The target is an ester cyclase from bacteria, and the sequence shown may be one domain of a longer protein. The binder is a minibinder of 84 residues. No laboratory data enter this account: structures, contacts and binding outcomes alike are computed, not measured.

Target sequence: MTAKDVMLAWVEAFNRRDADTLVNLYHPDASNHQVAAGEPVVGRDAIIRDARGFFAAFPDSTTKLEAMHQDGEWVMIEWSGGATWRGEFAGRRPNGKTFHLRGCGFFQVVGGQIRFQRGYWDRAGWFLQLGIPVE

Starting binder sequence: MNKIEITKEEFEAAAEKFIAKLNVSEQAKQAIASRLSNYYMVLEVKRDELRKMSKEEQQAFLDKFYDDAMKAVEQVVEEDKAAQ

This is the structural model for those sequences.
């Protein structure tokens, strides 16, 4: 599978909230660095645990690929997406607010699996839309 | 409809008409539109590769492509019903 093929499979699994499929797309030693969230999450199990928590909190999440580019093992995307806050997240009770964001990301695909992921998105805008205090 | 050369504009116009007829929430309509747009990107990304394939291989891809897209639509419709 090309890096773009893996990315397309990832997006479709994400849009089904299918963590069981997502786990198979990651290397065991993969890292995911959502820069706005702080330090990288390291290890496939930790990455998927975070994904399961996100899906539980935002069960209608949808991602649209706005652009996708490949250079060798690397895929760079621009995405947009949103959801409704329906489950506990970050120690806070849901309030039913919706959000919509645009962001970008980088994925390194080695041997048909994601080895490295880094994402950029507007944390302040996200929190404001959800009614969470921005620090 | 079953051709590998469908343009983004043609695909989006057909998707818009299809979605408008669905009895689902506006949020579900937006989710379906996003899912179908991502399926068009699958076709767009594969187009050069598909052009090199036989007509039988192209048709096999298109049959699976539209089947998968419709399954995604059905999933969103089912989720929307459950949320009501």
């Amino acid at each position: 599978m090309t890096a773009k093929d893996v990315m397309l499979a990832w997006v479709e699994a994400f849009n089904r909230r299918d963590a069981d499929t997502l786990v198979n797309l990651y290397h065991p030693d993969a890292s995911n660095h959502q820069v706005a969230a702080g330090e990288p999450v390291v290890g496939r199990d930790a990455i998927i645990r975070d994904a399961r928590g996100f899906f539980a909190a935002f069960p209608d999440s949808t991602t649209k690929l706005e652009a996708m580019h490949q250079d060798g093992e690397w895929v760079m995307i621009e995405w947009s997406g949103g959801a409704t806050w329906r489950g506990e997240f970050a120690g806070r009770r849901p309030n039913g607010k919706t959000f919509h964001l645009r962001g970008c990301g980088f994925f390194q695909v080695v041997g048909g699996q994601i080895r490295f992921q880094r994402g950029y998105w507007d944390r302040a805008g996200w929190f404001l839309q959800l009614g969470i205090p921005v620090e | 409809m079953n051709k590998i050369e469908i343009t983004k504009e043609e695909f989006e116009a057909a998707a818009e008409k299809f979605i408008a007829k669905l009895n689902v929430s506006e949020q579900a309509k937006q989710a379906i539109a996003s899912r179908l747009s991502n399926y068009y990107m699958v076709l767009e990304v594969k187009r050069d590769e598909l052009r090199k394939m036989s007509k039988e291989e192209q048709q096999a891809f298109l049959d699976k492509f539209y089947d998968d897209a419709m399954k995604a639509v059905e999933q969103v419709v089912e989720e929307d019903k459950a949320a009501q």

The site on the target combines a helical face (K4, D5, L8, V11, E12, N15, R16), strand residues (T62, T63, K64, L65, M68, T84) and loop residues (R17, P59, D60). It therefore offers a greasy patch around L8, L65 and M68, bordered by charged and polar groups.

Helix 2 of the binder supplies most of the modelled interface. M41, V42 and V45 cover the greasy patch. Around them, Q27 hydrogen-bonds to target D60 and T84, N38 to the backbone of target T63 and L65, and Y39 to target E12. R35 forms a salt bridge with target E12, and K46 with target D5. Helix 3 adds Q75 against target R16 and E79 in a salt bridge with target R17.

Each step below is compared with the incumbent, the best design so far, which at first is the starting binder.

## Step 1: N38→Q

Replacement N38→Q, in the middle of helix 2, ranks far lower than the incumbent, which stays in place. N38 hydrogen-bonds through its side chain to the backbone of target T63 and L65. With Q38, the model no longer settles on a reliable placement, so no new contacts can be read. Glutamine carries the same amide group on a longer side chain, so the extra length is probably what fits poorly.

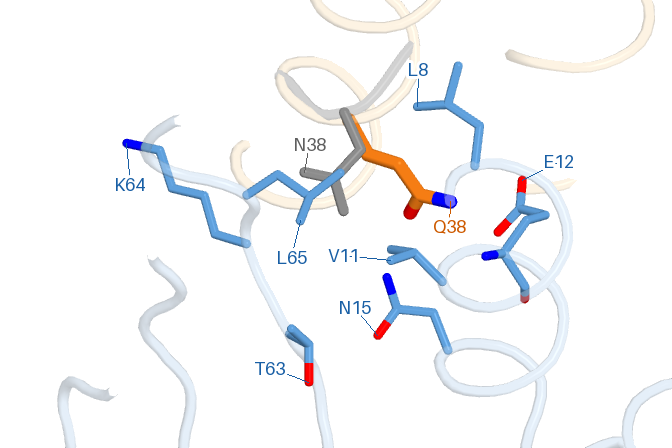
Close-up of N38→Q laid onto the incumbent's pose, with the old side chain gray, the new one orange and target residues, including T63, K64 and L65, blue. Only one of the repeated predictions is pictured each time, with dashes for its possible hydrogen bonds; only those that persist from model to model count as bonds in the text.

## Step 2: S34→L + N38→L

This pair places two leucines one helical turn apart on helix 2. It is expected to be a much weaker binder, and the incumbent is kept. Before the change, S34 rests against target K64, while N38 holds the backbone of target T63 and L65. Afterward, neither leucine has a dependable position in the model. Leucine cannot hydrogen-bond through its side chain, which may explain part of the loss at position 38, but the pair does not show how much each replacement contributes.

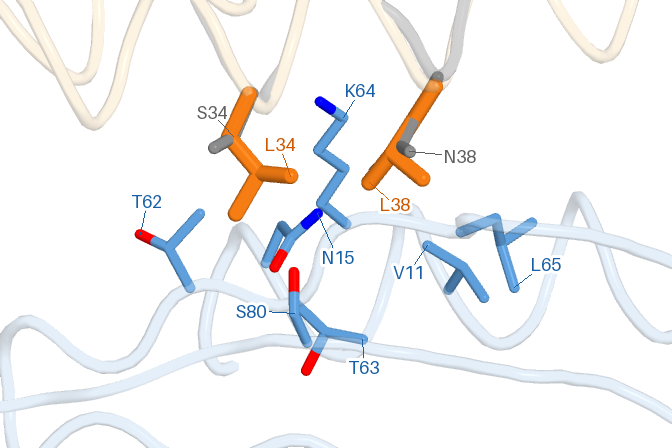
Close-up of S34→L + N38→L laid onto the incumbent's pose, near target T62, T63, K64 and L65.

## Step 3: S34→D + E79→S

Here helix 2 gains an acid at position 34 and helix 3 loses one at position 79. The pair is predicted to be harmless, ranking about level with the incumbent, which is not replaced. D34 still lies against target K64, as S34 does. S79 has no lasting contact, so the salt bridge from E79 to target R17 is gone, as is the contact between Q75 and target R16. An acid beside K64 is a favorable pairing of charges and might offset those losses, though the two effects cannot be separated here.

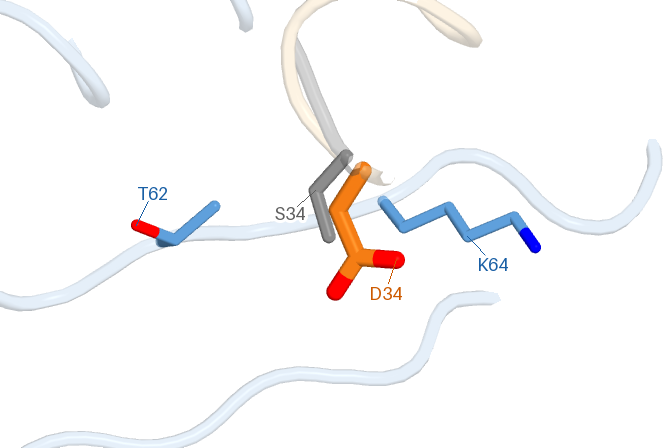
Close-up of S34→D, near target T62 and K64.

## Step 4: V45→L

V45→L enlarges a nonpolar side chain near the end of helix 2. It ranks lower than the incumbent, a plain loss rather than a drastic one, and is not carried forward. V45 sits against target K4 and L8. The model gives no trustworthy position for L45. Since both side chains are greasy, polarity is not the issue; the added bulk is the likelier problem.

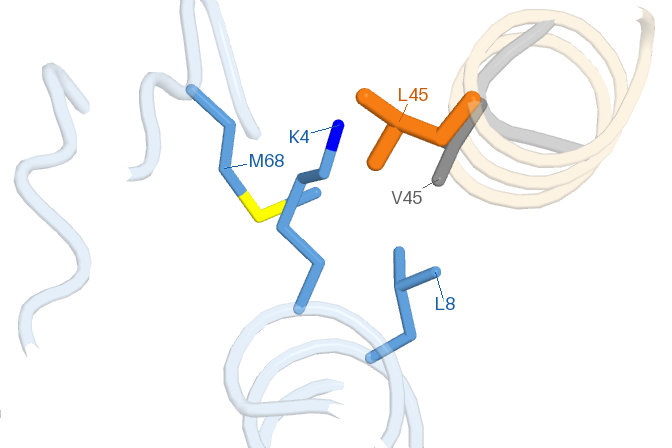
Close-up of V45→L laid onto the incumbent's pose, near target K4, L8 and M68.

## Step 5: R35→Y + Q75→K

This pair changes R35 on helix 2 and Q75 on helix 3. It is predicted to destabilize the complex strongly, so the incumbent remains. R35 makes a salt bridge with target E12, hydrogen-bonds to the backbone of target N15 and lies against that residue, despite having the like charge of target R17 nearby. Q75 rests on target R16. The variant's pose is too uncertain to show what replaces these contacts. Tyrosine lacks the positive charge that pairs with E12, and K75 would bring a second positive charge toward R16; either could contribute.

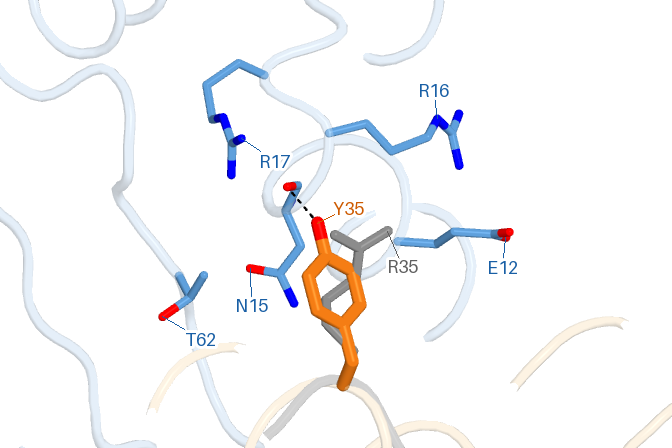
Close-up of R35→Y, near target E12, N15, R16, R17 and T62.

## Step 6: N38→L + E79→W

Leucine replaces N38 on helix 2, and tryptophan replaces E79 on helix 3. The result ranks far below the incumbent and is dropped. The original residues give a side-chain hydrogen bond to the backbone of target T63 and L65, and a salt bridge with target R17. Neither new residue is placed with confidence. Both replacements remove polar groups that have partners on the target, a plausible reason for the loss, but their shares remain unresolved.

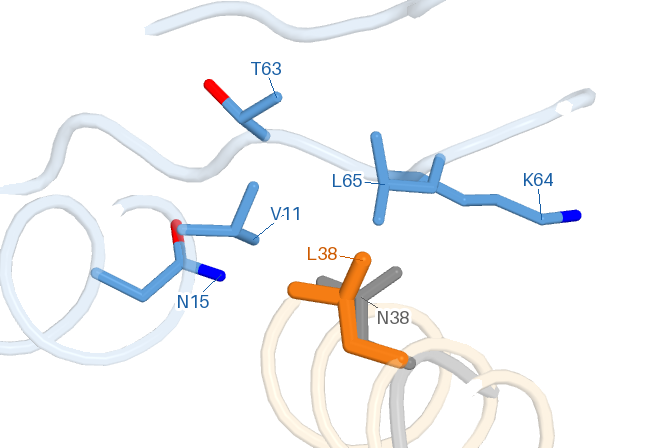
Close-up of N38→L laid onto the incumbent's pose, near target V11, N15, T63, K64 and L65.

## Step 7: R35→L

R35→L tests position 35 alone. It is expected to be a far weaker binder, and the incumbent stays. The arginine's salt bridge with target E12 and its contacts with target N15 have no reliable successor in the model. Leucine is uncharged and cannot answer E12, which probably accounts for much of the drop.

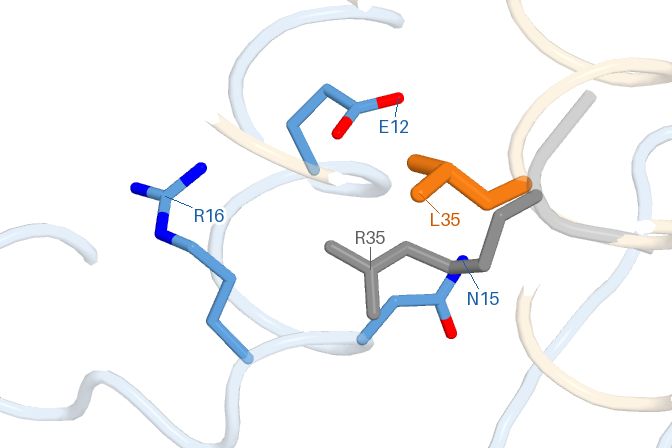
Close-up of R35→L, near target E12, N15 and R16.

## Step 8: Y39→Q

Y39→Q swaps an aromatic residue on helix 2 for a smaller polar one. It ranks far higher and becomes the new incumbent. Y39 hydrogen-bonds to target E12 and lies against it, whereas Q39 makes no lasting contact with the target. R35 is also no longer listed close to the like charge of target R17. On paper the interface loses contacts, so the contact list does not explain the size of this gain.

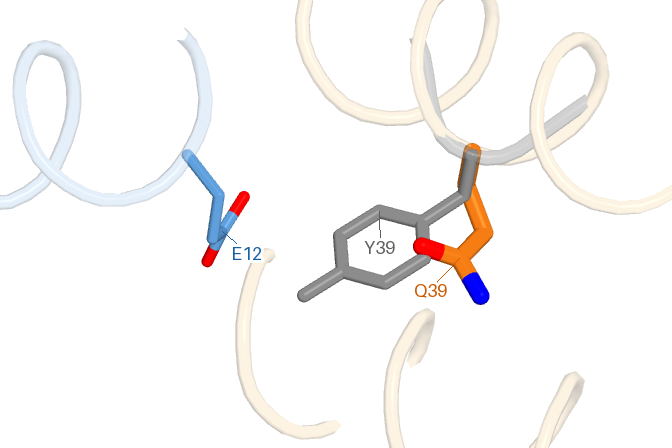
Close-up of Y39→Q, near target E12.

## Step 9: Q39→F

Q39→F returns an aromatic ring to position 39, this time without a hydroxyl group. It is predicted to be harmful, a plain step down, and Q39 is retained. F39 rests against target E12, where Q39 touches nothing steadily, and R35 again comes near target R17. A nonpolar ring beside a charged acid is a poor chemical match, which may be why the added contact does not help.

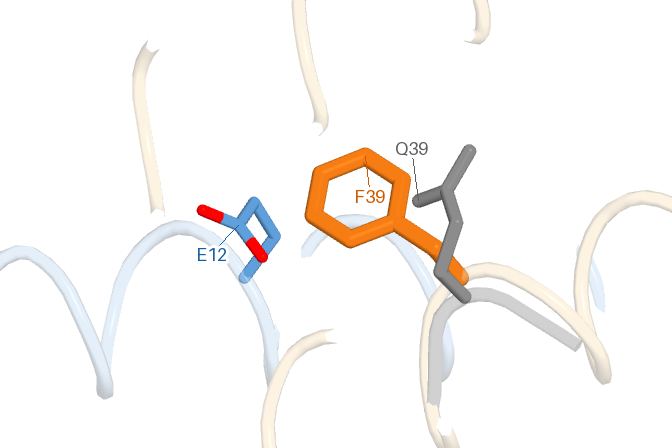
Close-up of Q39→F, near target E12.

## Step 10: R35→K + S37→R

Both replacements are on helix 2: one keeps a positive charge at position 35, and the other adds one at position 37. The pair ranks far lower, leaving the incumbent unchanged. R35 pairs with target E12 and contacts target N15; S37 makes only slight contact with target K64. The model finds no secure arrangement for K35 or R37. An arginine near K64 sets like charges together, a possible cause, but the pair cannot show whether lysine alone would serve at position 35.

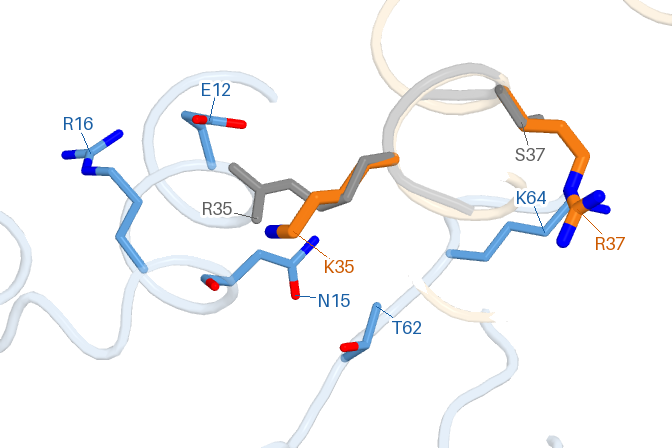
Close-up of R35→K + S37→R laid onto the incumbent's pose, near target E12, N15, R16, T62 and K64.

## Step 11: V45→I + K46→D

These neighbors lie near the end of helix 2. Changing both is predicted to destabilize the complex severely, and the incumbent is kept. V45 covers target K4 and L8, while K46 forms a salt bridge with target D5. The new side chains have no dependable pose. D46 would face D5 with the same negative charge, a likely source of trouble, although I45 may also contribute.

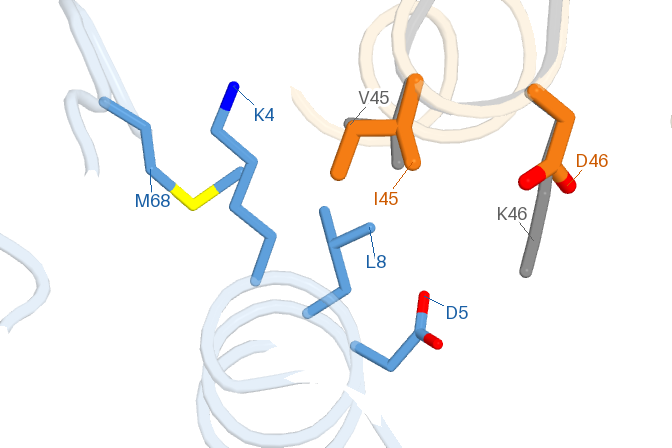
Close-up of V45→I + K46→D laid onto the incumbent's pose, near target K4, D5, L8 and M68.

## Step 12: K3→L + A14→L

K3 lies in a loop near the start of the binder, and A14 in helix 1. With both changed to leucine, the design ranks higher and becomes the incumbent. Neither position has a steady target contact before or after. The one listed change is that R35 again sits near the like charge of target R17, which would not be expected to help. Any benefit is therefore probably indirect, the contacts do not explain it, and neither leucine can be credited alone.

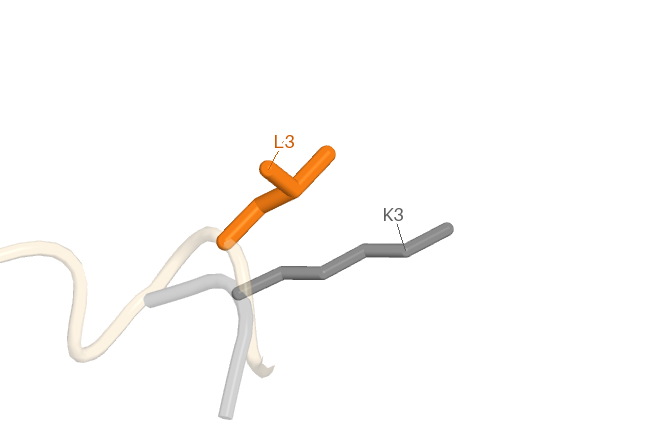
Close-up of K3→L, with no target residue close enough to be drawn.

## Step 13: Q39→F

The replacement from step 9 is repeated, now alongside L3 and L14. It ranks far lower, and the incumbent keeps Q39. This time F39 has no reliable placement, so its contact with target E12 cannot be confirmed. The direction agrees with step 9; the contacts do not say why the drop is larger.

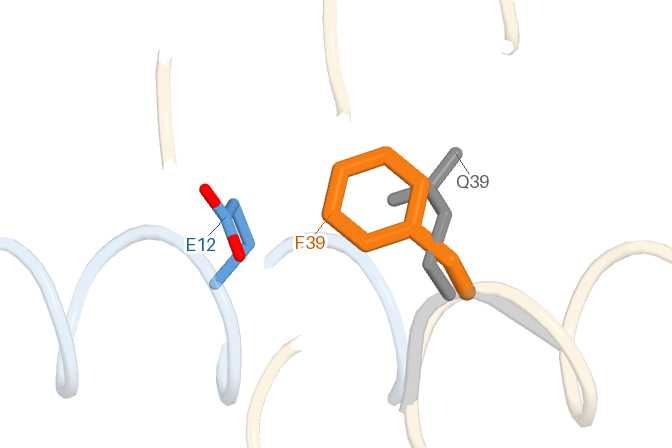
Close-up of Q39→F laid onto the incumbent's pose, near target E12.

## Step 14: S34→W

S34→W puts a large aromatic residue on helix 2. It is predicted to be harmless, about equal to the incumbent, and is not adopted. S34 touches only target K64, whereas W34 reaches T62, K64, S80, G81, G82 and H100 on the target. The much wider contact brings no predicted gain, perhaps because burying more surface here is offset by other costs.

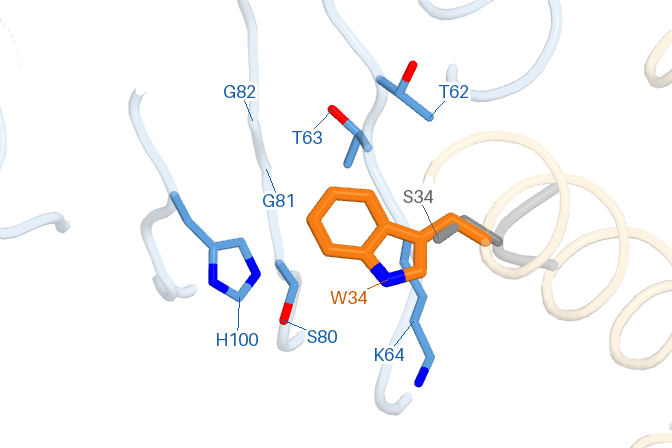
Close-up of S34→W, near target T62, T63, K64, S80, G81, G82 and H100.

## Step 15: A31→K + Q39→F

This pair adds a positive charge at position 31 of helix 2 and a ring at position 39. It is expected to be a weaker binder, so the incumbent stands. A31 rests on target T62; K31 keeps that contact and gains a salt bridge with target D60. F39 lies against target E12, and N38 now touches target K64. In exchange, Q27 loses its hydrogen bonds to D60 and T84, and Q75 leaves R16. K31 may compete with Q27 for D60, but F39 could also account for the decline.

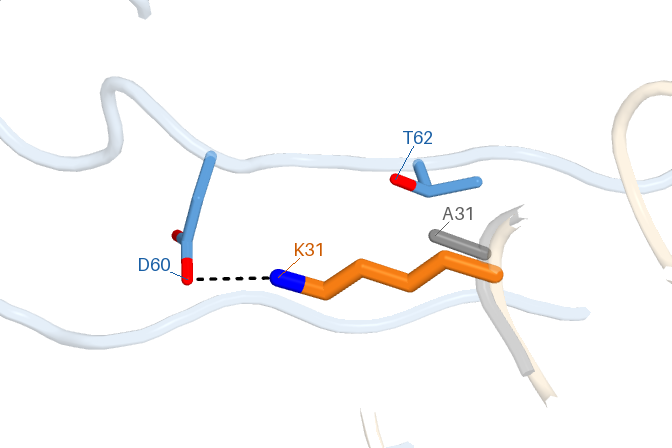
Close-up of A31→K, near target D60 and T62.

## Step 16: E79→F

On helix 3, E79→F exchanges an acid for an aromatic ring. It ranks about level with the incumbent, which is retained. The salt bridge with target R17 disappears, and F79 instead rests against target P59 and D60. The new nonpolar contact may roughly compensate for the lost charge pair.

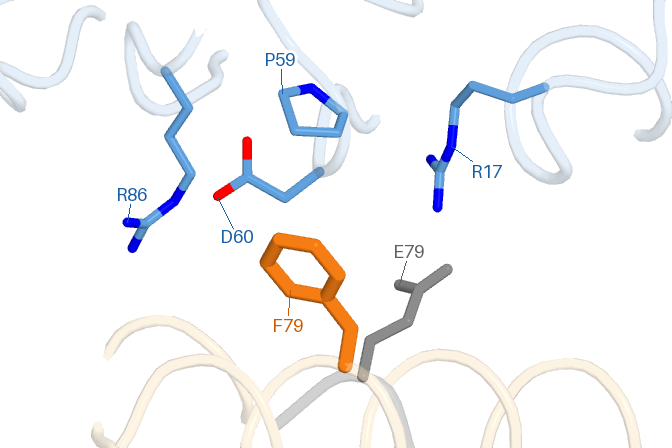
Close-up of E79→F, near target R17, P59, D60 and R86.

## Step 17: R35→I

R35→I removes the charge at position 35 once more. It is predicted to be strongly harmful, and R35 remains. The arginine pairs with target E12 and lies against N15 and T62; I35 only grazes those last two. Q27 also loses its hydrogen bond to D60. As with leucine, the missing positive charge is the likeliest reason.

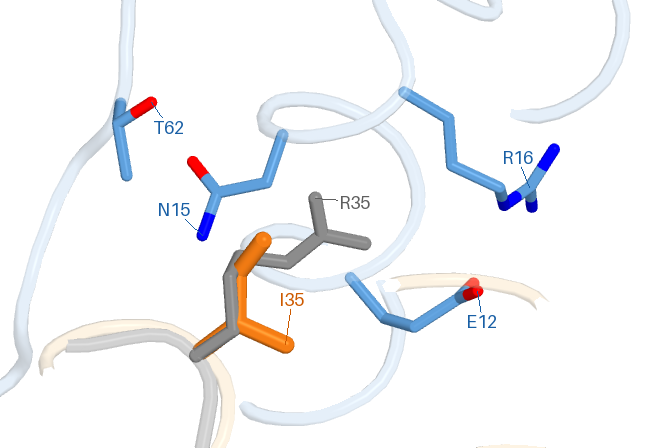
Close-up of R35→I, near target E12, N15, R16 and T62.

The overall best is the incumbent from step 12: the starting binder with Y39→Q, K3→L and A14→L. It ranks far higher than the start, and its modelled interface is confident.

Final binder sequence: MNLIEITKEEFEALAEKFIAKLNVSEQAKQAIASRLSNQYMVLEVKRDELRKMSKEEQQAFLDKFYDDAMKAVEQVVEEDKAAQ

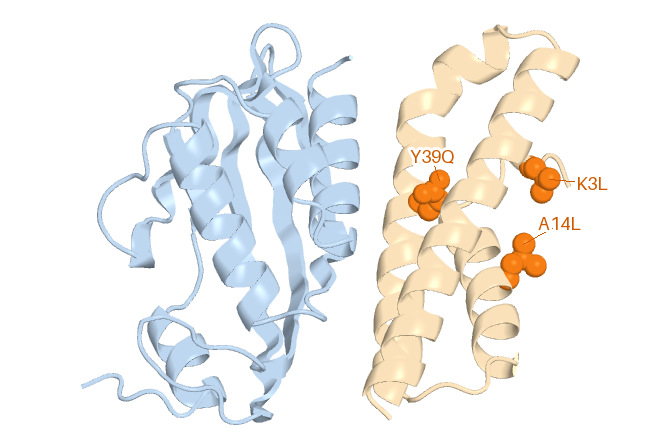
The whole final complex, with the target pale blue, the binder pale orange and the side chains that differ from the start as orange spheres.

## What this target wants from a binder

The predictions favor a helix that matches the target's mixed surface. Position 35 favors arginine, facing target E12 and N15: leucine and isoleucine each fail alone, while tyrosine and lysine fail only in pairs. Position 38 favors asparagine, whose side chain reaches the backbone of T63 and L65; even glutamine ranks far lower, and leucine does poorly in both pairs that include it.

Against K4 and L8, position 45 favors compact valine over leucine; isoleucine is tested only beside K46→D. M41 and V42, which cover L8, are never varied, but their nonpolar character suits that patch. K46 matches D5, and an acid there is best avoided, though that evidence also comes from a pair.

Position 39 favors glutamine over an aromatic ring near E12, even though glutamine makes no steady contact. Positions 34 and 79 look tolerant, and tryptophan at 34 shows that more contact need not mean stronger predicted binding. Leucines at 3 and 14 help as a pair, for reasons the interface does not reveal.